# Side-chain swaps in a minibinder against a YbjN domain-containing protein

The target was a YbjN domain-containing protein from Sphingomonadales, and the sequence used may represent a single domain of it. The binding site centred on a long helix, flanked on one side by a second helix and its adjoining loop and on the other by a charged stretch of strand and helix. The binder was a 79-residue minibinder.

Target sequence: MNRTYASYRLSALLITAAALFTTSAAVHAKDATVEKRLEQIGMKYEIDKDGDYKVTIDFAREKRTQMIFVSGATETANGVVIRKIFSPAGIVARDKIDGSKALDLMRNSRINKLGSWEIEGANLYLVAKLPDTLTSTQLHAVMMIIASLADDKELELSGARDEL

Starting binder sequence: MSREDAIELLILLAEYLVSMAKDPADAERLRQAIADLQRDPNRETLEALVEAMDRARPNSKISLKEGMYYDLAEPLSRD

Backbone model:
Amino acid sequence: MNRTYASYRLSALLITAAALFTTSAAVHAKDATVEKRLEQIGMKYEIDKDGDYKVTIDFAREKRTQMIFVSGATETANGVVIRKIFSPAGIVARDKIDGSKALDLMRNSRINKLGSWEIEGANLYLVAKLPDTLTSTQLHAVMMIIASLADDKELELSGARDEL
Amino acid sequence: MSREDAIELLILLAEYLVSMAKDPADAERLRQAIADLQRDPNRETLEALVEAMDRARPNSKISLKEGMYYDLAEPLSRD
């Protein structure tokens, strides 16, 4: 290894590379404010590789469970700090989500009032992008609503129930 | 979760159903039950809200899982 990482120019390059690497990790890093809100509402969570908070919602009466995520990082849009809450509902290839189904999902997004359908990579998600100002109870309500809607769509796409 | 937080959560879920109600009568029953629970949280007002939610749910624009409000309300009504 070159000692030049210790020199002024190579130290600056190493610091820049380490800062960029550290900055990338910080973009996906945990957030204590999310942890406090989830703990206040009594939710067990796992932090995934991206730094997002994975929670399993138990719909015990329906005998179903649904995975939901609260993003560990935020984004700023026009001075508004945005946090994502998102729940997977399908796999594009497996569930044959073509253009026709994509248009139907767009129409469904309008009806939901909370959350819109997005495809990220191979997966379909219901996604809420909200100002990072929710109380713990408001976050709890959003998580339950998004998880419920995503689970219902998962059932529909799997053919477990007919579209009404 | 505290009793106060659970009541607040139940009200937030009920307000979502108000926004999704196809029948204005369902929305009005929900609004009244929310107001009554906020004014005087007790077993009767809690049960009235759950009943209003259960009535509105099948005829709403979306399918909300009934367990979301039943599981929340059941521990509260024991007091």
């Amino acid at each position: 290894m070159n000692r030049t990482y210790a020199s002024y120019r190579l130290s600056a390059l190493l610091i820049t590379a380490a800062a960029l690497f550290t900055t990338s990790a910080a973009v996906h890093a945990k957030d204590a404010t999310v942890e406090k809100r989830l703990e206040q509402i009594g939710m067990k969570y796992e932090i995934d590789k991206d730094g997002d908070y994975k929670v399993t919602i138990d719909f015990a009466r329906e005998k179903r469970t649904q995975m939901i995520f609260v993003s560990g990082a935020t984004e700023t849009a026009n001075g508004v700090v945005i946090r994502k809450i998102f729940s997977p509902a399908g796999i594009v290839a497996r569930d044959k989500i073509d253009g026709s189904k994509a248009l139907d999902l767009m129409r469904n997004s309008r009806i939901n009032k909370l959350g819109s359908w997005e495809i990220e990579g191979a997966n379909l998600y219901l996604v809420a992008k909200l100002p990072d100002t929710l109380t713990s109870t408001q976050l709890h309500a959003v998580m339950m609503i998004i998880a419920s809607l995503a689970d219902d769509k998962e059932l529909e796409l799997s053919g477990a129930r007919d579209e009404l | 979760m505290s009793r106060e937080d659970a009541i607040e959560l139940l009200i937030l879920l009920a307000e979502y159903l108000v926004s999704m109600a196809k029948d204005p009568a369902d929305a009005e029953r929900l609004r009244q039950a929310i107001a009554d629970l906020q004014r005087d949280p007790n077993r009767e007002t809690l049960e009235a809200l759950v009943e209003a939610m259960d009535r509105a749910r099948p005829n709403s624009k979306i399918s909300l899982k009934e367990g979301m409000y039943y599981d929340l309300a059941e521990p509260l009504s024991r007091d």

Every structure and outcome below reflects a computational prediction of the interface, and none was measured in a laboratory. Each trial made one swap in the binder and was compared with the running best, initially the starting design.

## Helix 1 and the start of helix 4

Trial 1 made the swap L12D in helix 1, where the binder's Leu12 lay against Thr137, Gln138 and Ala141 of the target's long helix. When it came to predicted binding, the variant was far worse. It could not be placed on the target with confidence, so no new contacts could be assigned. Aspartate is short and charged, and burying it against this patch would probably cost hydration without supplying a charged partner.

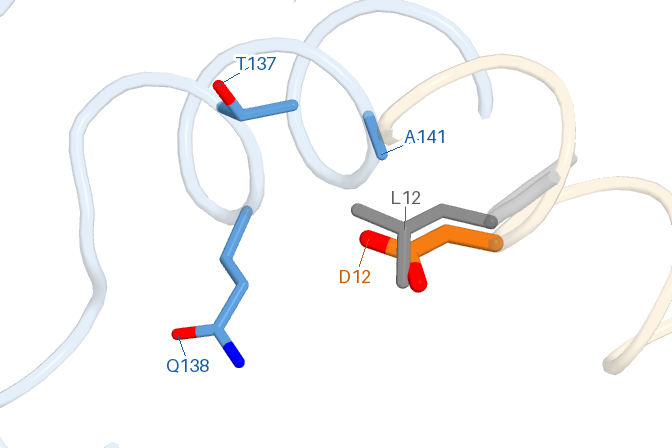
L12D, laid onto the earlier design's pose beside target Thr137, Gln138 and Ala141, with the old side chain in gray, the new one in orange and the target's residues in blue. Each close-up shows one of several predicted models, with close polar atoms joined by dashes; only those that persist from model to model count as bonds in the text.

Trial 2 tested Y16H, one turn further along helix 1. The binder's Tyr16 hydrogen-bonded to the backbone of target Asn112 and rested on target Ile145. The swap appeared to leave predicted affinity much lower, and no reliable binding arrangement emerged. Histidine keeps an aromatic ring but is shorter and more polar, so it probably could not both reach the backbone and cover the isoleucine.

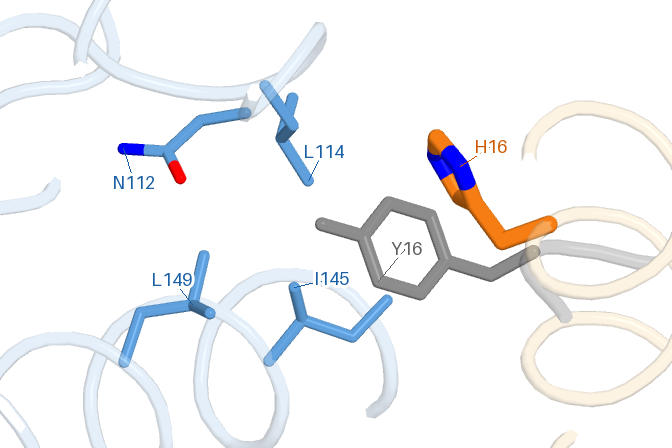
Y16H, laid onto the earlier design's pose, with target Asn112, Leu114, Ile145 and Leu149.

Trial 3 introduced E66P at the first position of helix 4. The binder's Glu66 leaned on target Arg61 and made a backbone hydrogen bond to target Glu62. The model indicated a stronger interface, and the variant became the running best. Pro66 only grazed Arg61 and Glu62, so direct contacts did not explain the gain. Proline is often well suited to the start of a helix and may have stiffened this segment, while the swap also removed a negative charge near target Glu62.

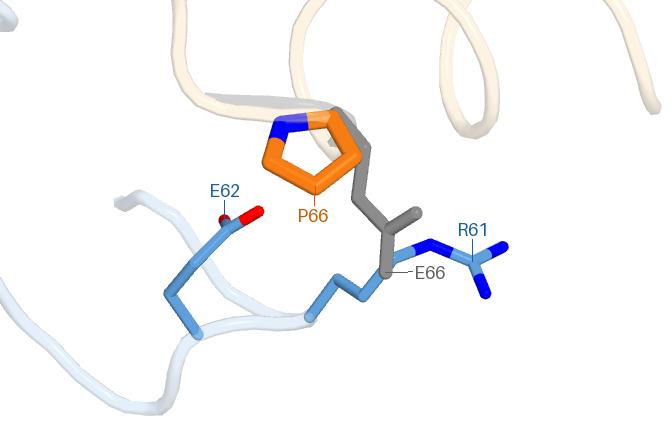
E66P with target Arg61 and Glu62.

Trial 4, built on the design carrying E66P, tested L12F at the leucine that met target Thr137, Gln138 and Ala141. Adding this swap was expected to make binding weaker. Phe12 kept Ala141 but exchanged Thr137 and Gln138 for target Leu114 and Ile145. Elsewhere, the binder's Lys61 no longer sat near the like-charged target Lys113. The ring probably fitted poorly into the space that leucine had filled, although keeping the position hydrophobic cost less than charging it.

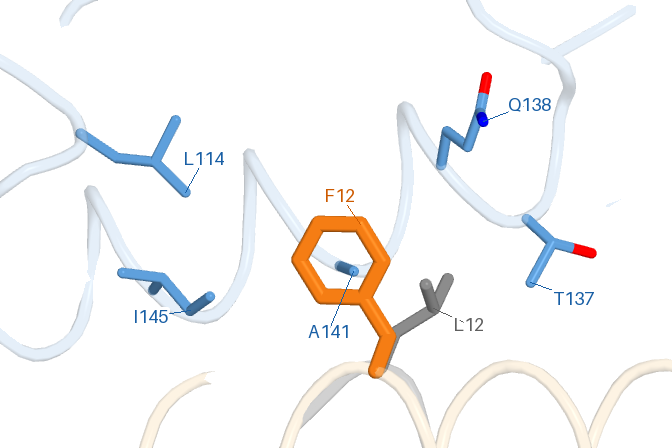
L12F with target Leu114, Thr137, Gln138, Ala141 and Ile145.

## Helix 4 and the loop before it

Trial 5 made the swap D71N in helix 4, where the binder's Asp71 formed a salt bridge with target Arg61. According to the structural model, binding decreased. Asn71 merely brushed target Asp58 and Ala60. The binder also lost a salt bridge from its Glu74 to Arg61 and a contact from its Ile62 to target Ile111. Because asparagine is almost the same size as aspartate, the missing negative charge was the likely cause.

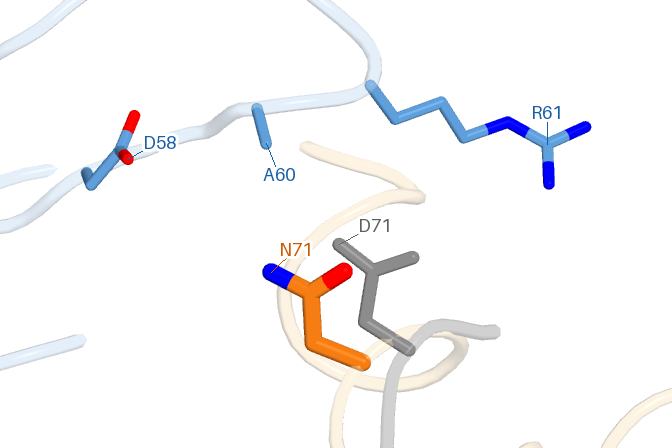
D71N with target Asp58, Ala60 and Arg61.

Trial 6 tested G67E near the start of helix 4. The binder's Gly67 made a backbone hydrogen bond to target Glu62. With this swap, modelled binding became much worse. Glu67 touched target Phe59 and Arg61 and hydrogen-bonded to the backbone of Ala60 and Glu62, but its charge lay close to that of Glu62.

The binder's Lys65 gained a salt bridge with the same target glutamate, while its Met20 and Met68 lost contact with target Asn112 and Ile145, respectively. Crowding and repulsion at a position that previously had no side chain probably outweighed the new polar bonds.

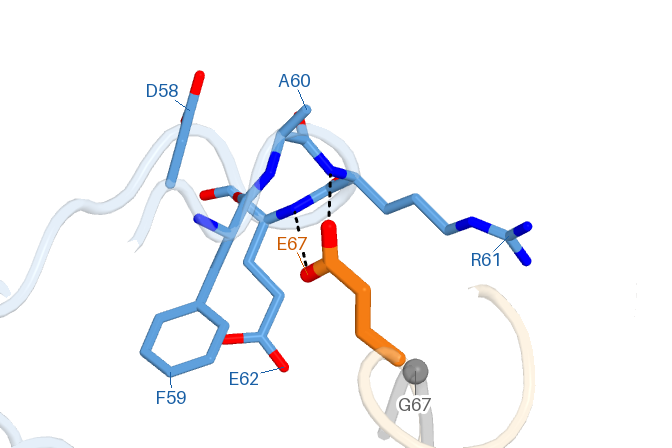
G67E with the target stretch from Asp58 to Glu62.

Trial 7 introduced K65D in the loop before helix 4. The binder's Lys65 formed salt bridges with target Asp151 and Asp152 and a backbone hydrogen bond with Ser148. It also lay along target Phe59, Glu62, Ser148 and Asp151, near the like-charged Arg64. The swap seemed to leave predicted affinity far lower.

Asp65 paired with target Arg61 instead and sat close to the negative charge of Glu62. The binder shifted, and its Leu9 and Ile62 came away from target Met144 and Ile111, respectively. A long, positive side chain evidently suited this acidic patch, and a new salt bridge elsewhere did not make up for its loss.

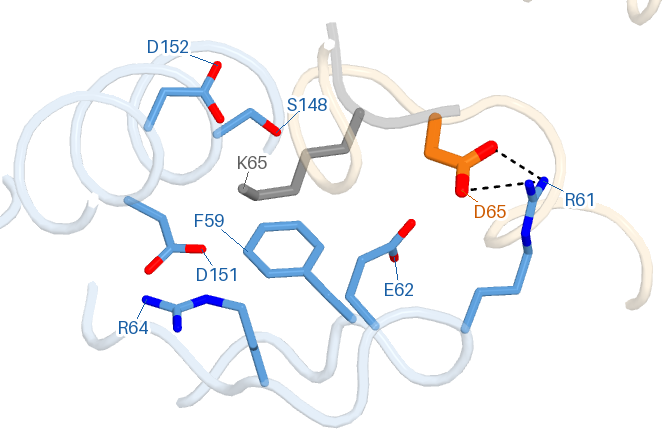
K65D with target Phe59, Arg61, Glu62, Arg64, Ser148, Asp151 and Asp152.

## Helices 1 and 4 along the target's long helix

Trial 8 tested Y16D, replacing the binder tyrosine that spanned target Ile145 and the Asn112 backbone. The model reported a greatly weakened interface. The binder adopted a different pose, in which Asp16 held no consistent contact with the target. Together with the histidine result, this suggested that the position needed the reach and hydrophobic surface of tyrosine, which neither shorter polar residue supplied.

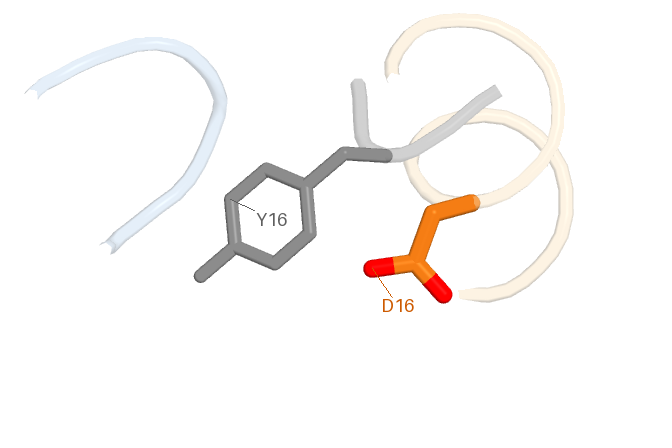
Y16D, with the old binder laid onto the new pose and no target residue near enough to be drawn.

Trial 9 made the swap L12P, again at the leucine facing target Thr137, Gln138 and Ala141. Putting it into the binder was predicted to make binding much weaker, and the placement of the variant was too uncertain to interpret. Within a helix, proline removes a backbone hydrogen bond and tends to cause a kink, and it also offers less surface than leucine. All the swaps at this position were consistent with a need for a well-fitting hydrophobic side chain on an intact helix.

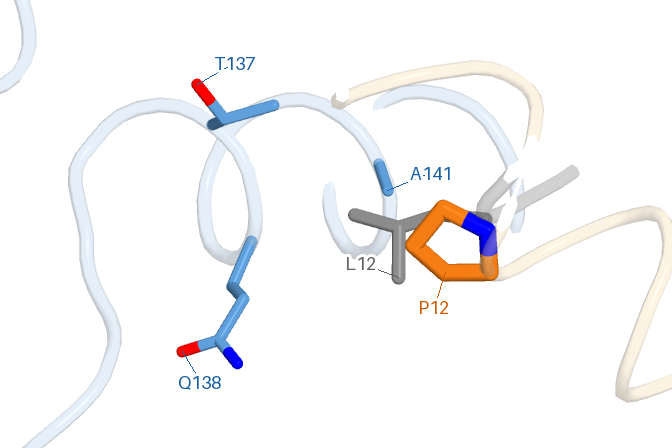
L12P, laid onto the earlier design's pose, with target Thr137, Gln138 and Ala141.

Trial 10 tested M68Q in helix 4. The binder's Met68 nestled among target Phe59, Met144, Ile145 and Ser148. In the structural model, the swap sharply decreased binding, and Gln68 had no lasting contact with the target. Glutamine is about as long as methionine, so its polar amide was probably the obstacle in this largely hydrophobic pocket.

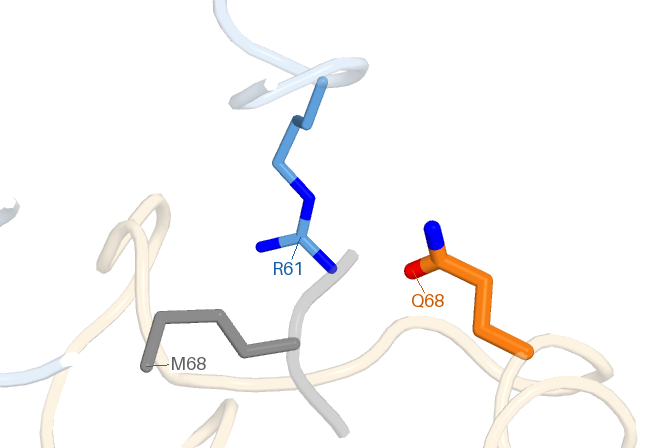
M68Q, with the old binder laid onto the new pose, and target Arg61.

## Helix 1 and binder position 61

Trial 11 introduced E8Q in helix 1, where the binder's Glu8 rested against target Thr137. Here, predicted binding stayed about where it was, and the swap was not kept. Gln8 preserved the contact, although the binder's Met20 lost touch with target Ile111. The negative charge appeared to matter little beside a neutral threonine.

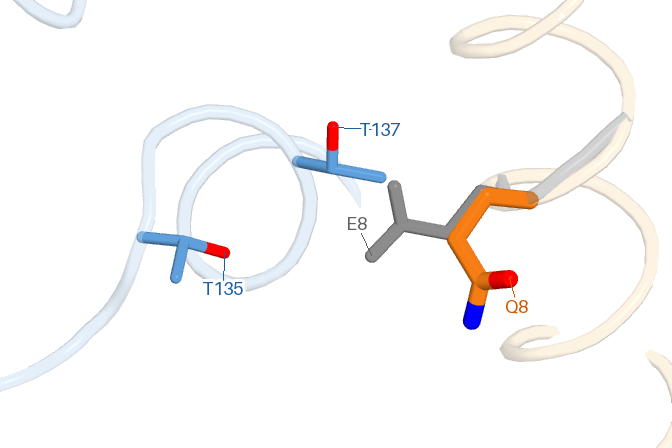
E8Q with target Thr135 and Thr137.

Trial 12 tested M20T toward the end of helix 1. The binder's Met20 lay across target Ile111, Asn112 and Lys113. Computed affinity seemed essentially unchanged, and the running best was retained. The shorter Thr20 reached only Lys113, which suggested that the other methionine contacts contributed little.

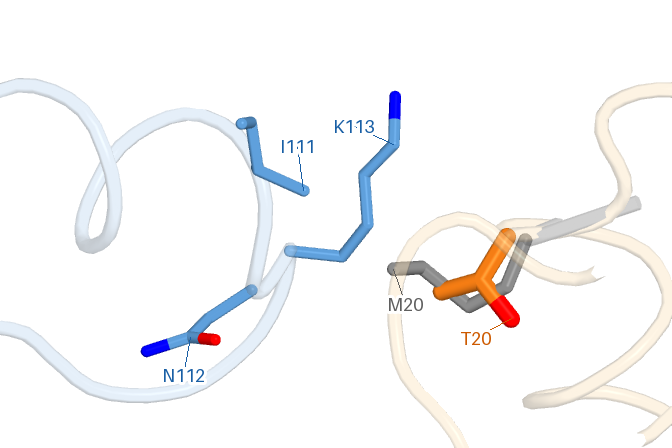
M20T with target Ile111, Asn112 and Lys113.

Trial 13 made the swap K61L in a binder loop. The binder's Lys61 touched target Ile111 and sat near the positive charge of target Lys113. The model showed an interface of about the same strength, so the swap was set aside. Leu61 kept the Ile111 contact and removed the pairing of like charges. That repulsion had probably been mild, as it often is between flexible lysines with access to water.

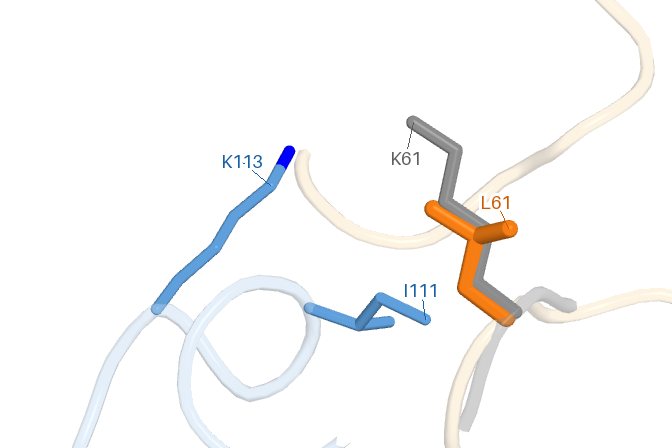
K61L with target Ile111 and Lys113.

Trial 14 tested L9T in helix 1, where the binder's Leu9 lay against target His140, Ala141 and Met144. Adding the swap was expected to make binding tighter, and this variant, carrying both E66P and L9T, became the running best. Thr9 gave up Met144 but stayed against His140 and Ala141 and formed a hydrogen bond with His140.

Nearby, the binder's Met1 reached target Ile41, and its Asp5 gained a hydrogen bond to target Gln40 and a contact with Thr137. Its Met20 and Met68 lost contact with target Ile111 and Ser148, respectively. The smaller side chain may have let the binder's N-terminal end settle closer, while its hydroxyl gave the histidine a polar partner.

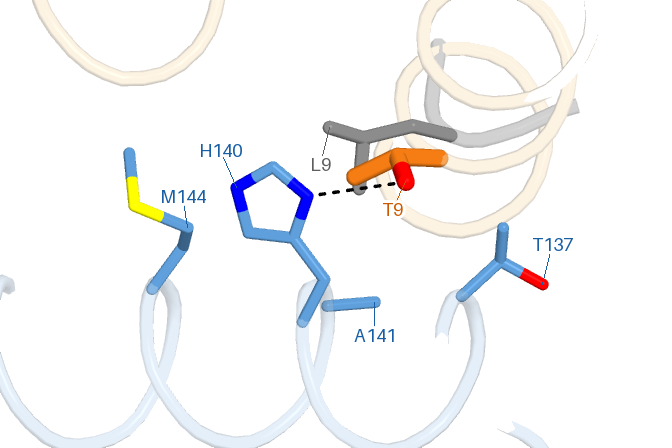
L9T with target Thr137, His140, Ala141 and Met144.

Trial 15 introduced M20Q into the new running best, in which the binder's Met20 touched target Asn112 and Lys113. According to the model, binding was largely unaffected, and the swap was not carried forward. Gln20 hydrogen-bonded to the backbone of target Ile111 and Asn112 and stayed against Lys113, while the binder's Met68 regained target Ser148. The new hydrogen bonds may simply have replaced bonds to water. As with threonine, the position appeared indifferent to a polar residue.

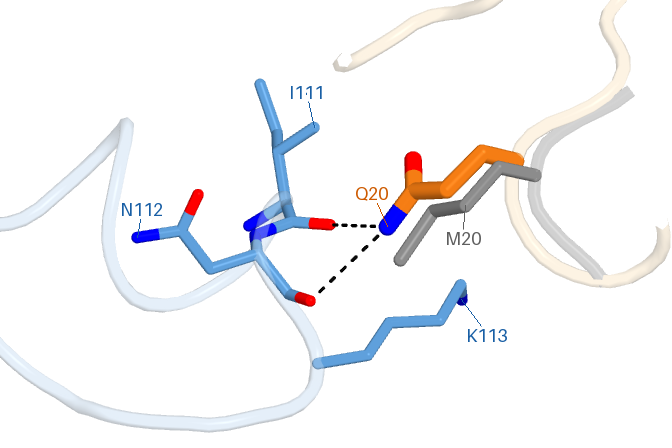
M20Q with target Ile111, Asn112 and Lys113.

## Helix 3 and other loop positions

Trial 16 tested D79S at the binder's C-terminus, where Asp79 had no persistent contact with the target. As for modelled binding, it remained about the same. Ser79 also stayed clear of the target, so the lost charge probably had no partner to affect.

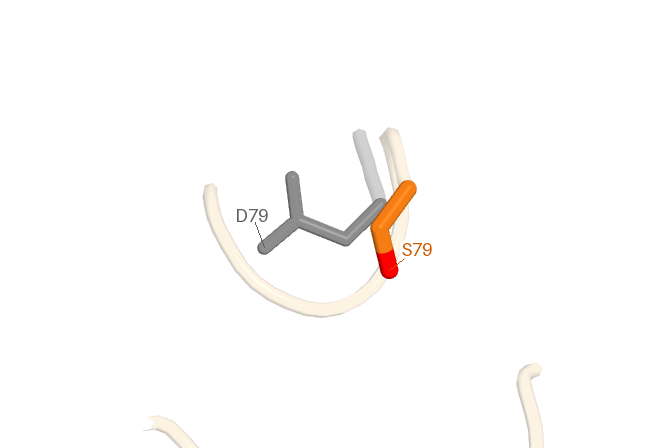
D79S, with no target residue close enough to be drawn.

Trial 17 made the swap E51D in helix 3, at a binder glutamate that did not regularly touch the target. The swap appeared to leave predicted affinity near its previous level. Asp51 kept the charge on a shorter side chain and likewise found no partner on the target.

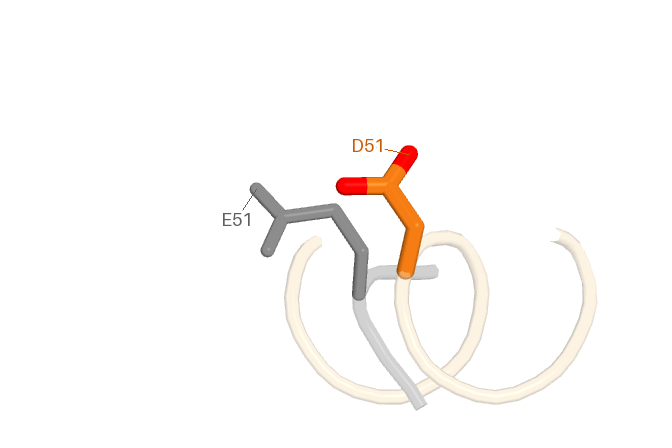
E51D, with no target residue within drawing range.

Trial 18 tested K22T in the loop after helix 1, where the binder's Lys22 made no stable contact with the target. The model left the interface about as strong as before. Thr22 did not engage the target either, which probably explained the lack of effect. Like D79S and E51D, this swap was not kept.

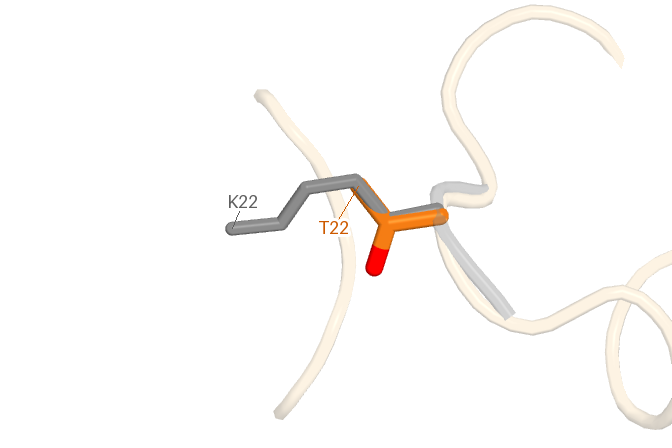
K22T, with no target residue near enough to appear.

## What the target wants from a binder

The best design overall carried E66P and L9T. Its interface was predicted with confidence, and its computed binding was far better than that of the starting design.

Final binder sequence: MSREDAIETLILLAEYLVSMAKDPADAERLRQAIADLQRDPNRETLEALVEAMDRARPNSKISLKPGMYYDLAEPLSRD

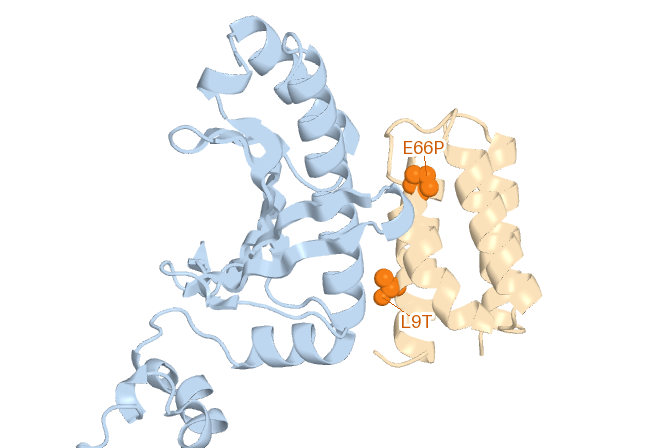
The whole final complex, with the target in pale blue, the binder in pale orange and the side chains that differ from the start as orange spheres.

The predictions favored well-fitted hydrophobic side chains along the target's long helix. These were leucine at binder position 12 against target Thr137, Gln138 and Ala141, tyrosine at 16 between target Ile145 and the Asn112 backbone, and methionine at 68 against target Met144. At position 9, beside target His140, they preferred a small, hydrogen-bonding threonine to leucine.

Around helix 4, the predictions favored lysine at binder position 65 for target Asp151 and Asp152, proline at 66, glycine at 67 next to target Glu62, and a negative charge at 71 near target Arg61. Binder positions 8, 20, 22, 51, 61 and 79 tolerated the swaps tried without a predicted gain.

The changes to avoid, on this computed evidence, were a charge, an aromatic ring or a proline at binder position 12, shorter polar residues at 16, and an amide at 68 or 71. Acidic side chains at 65 and 67 were also strongly disfavored, even though they formed new polar contacts with the target.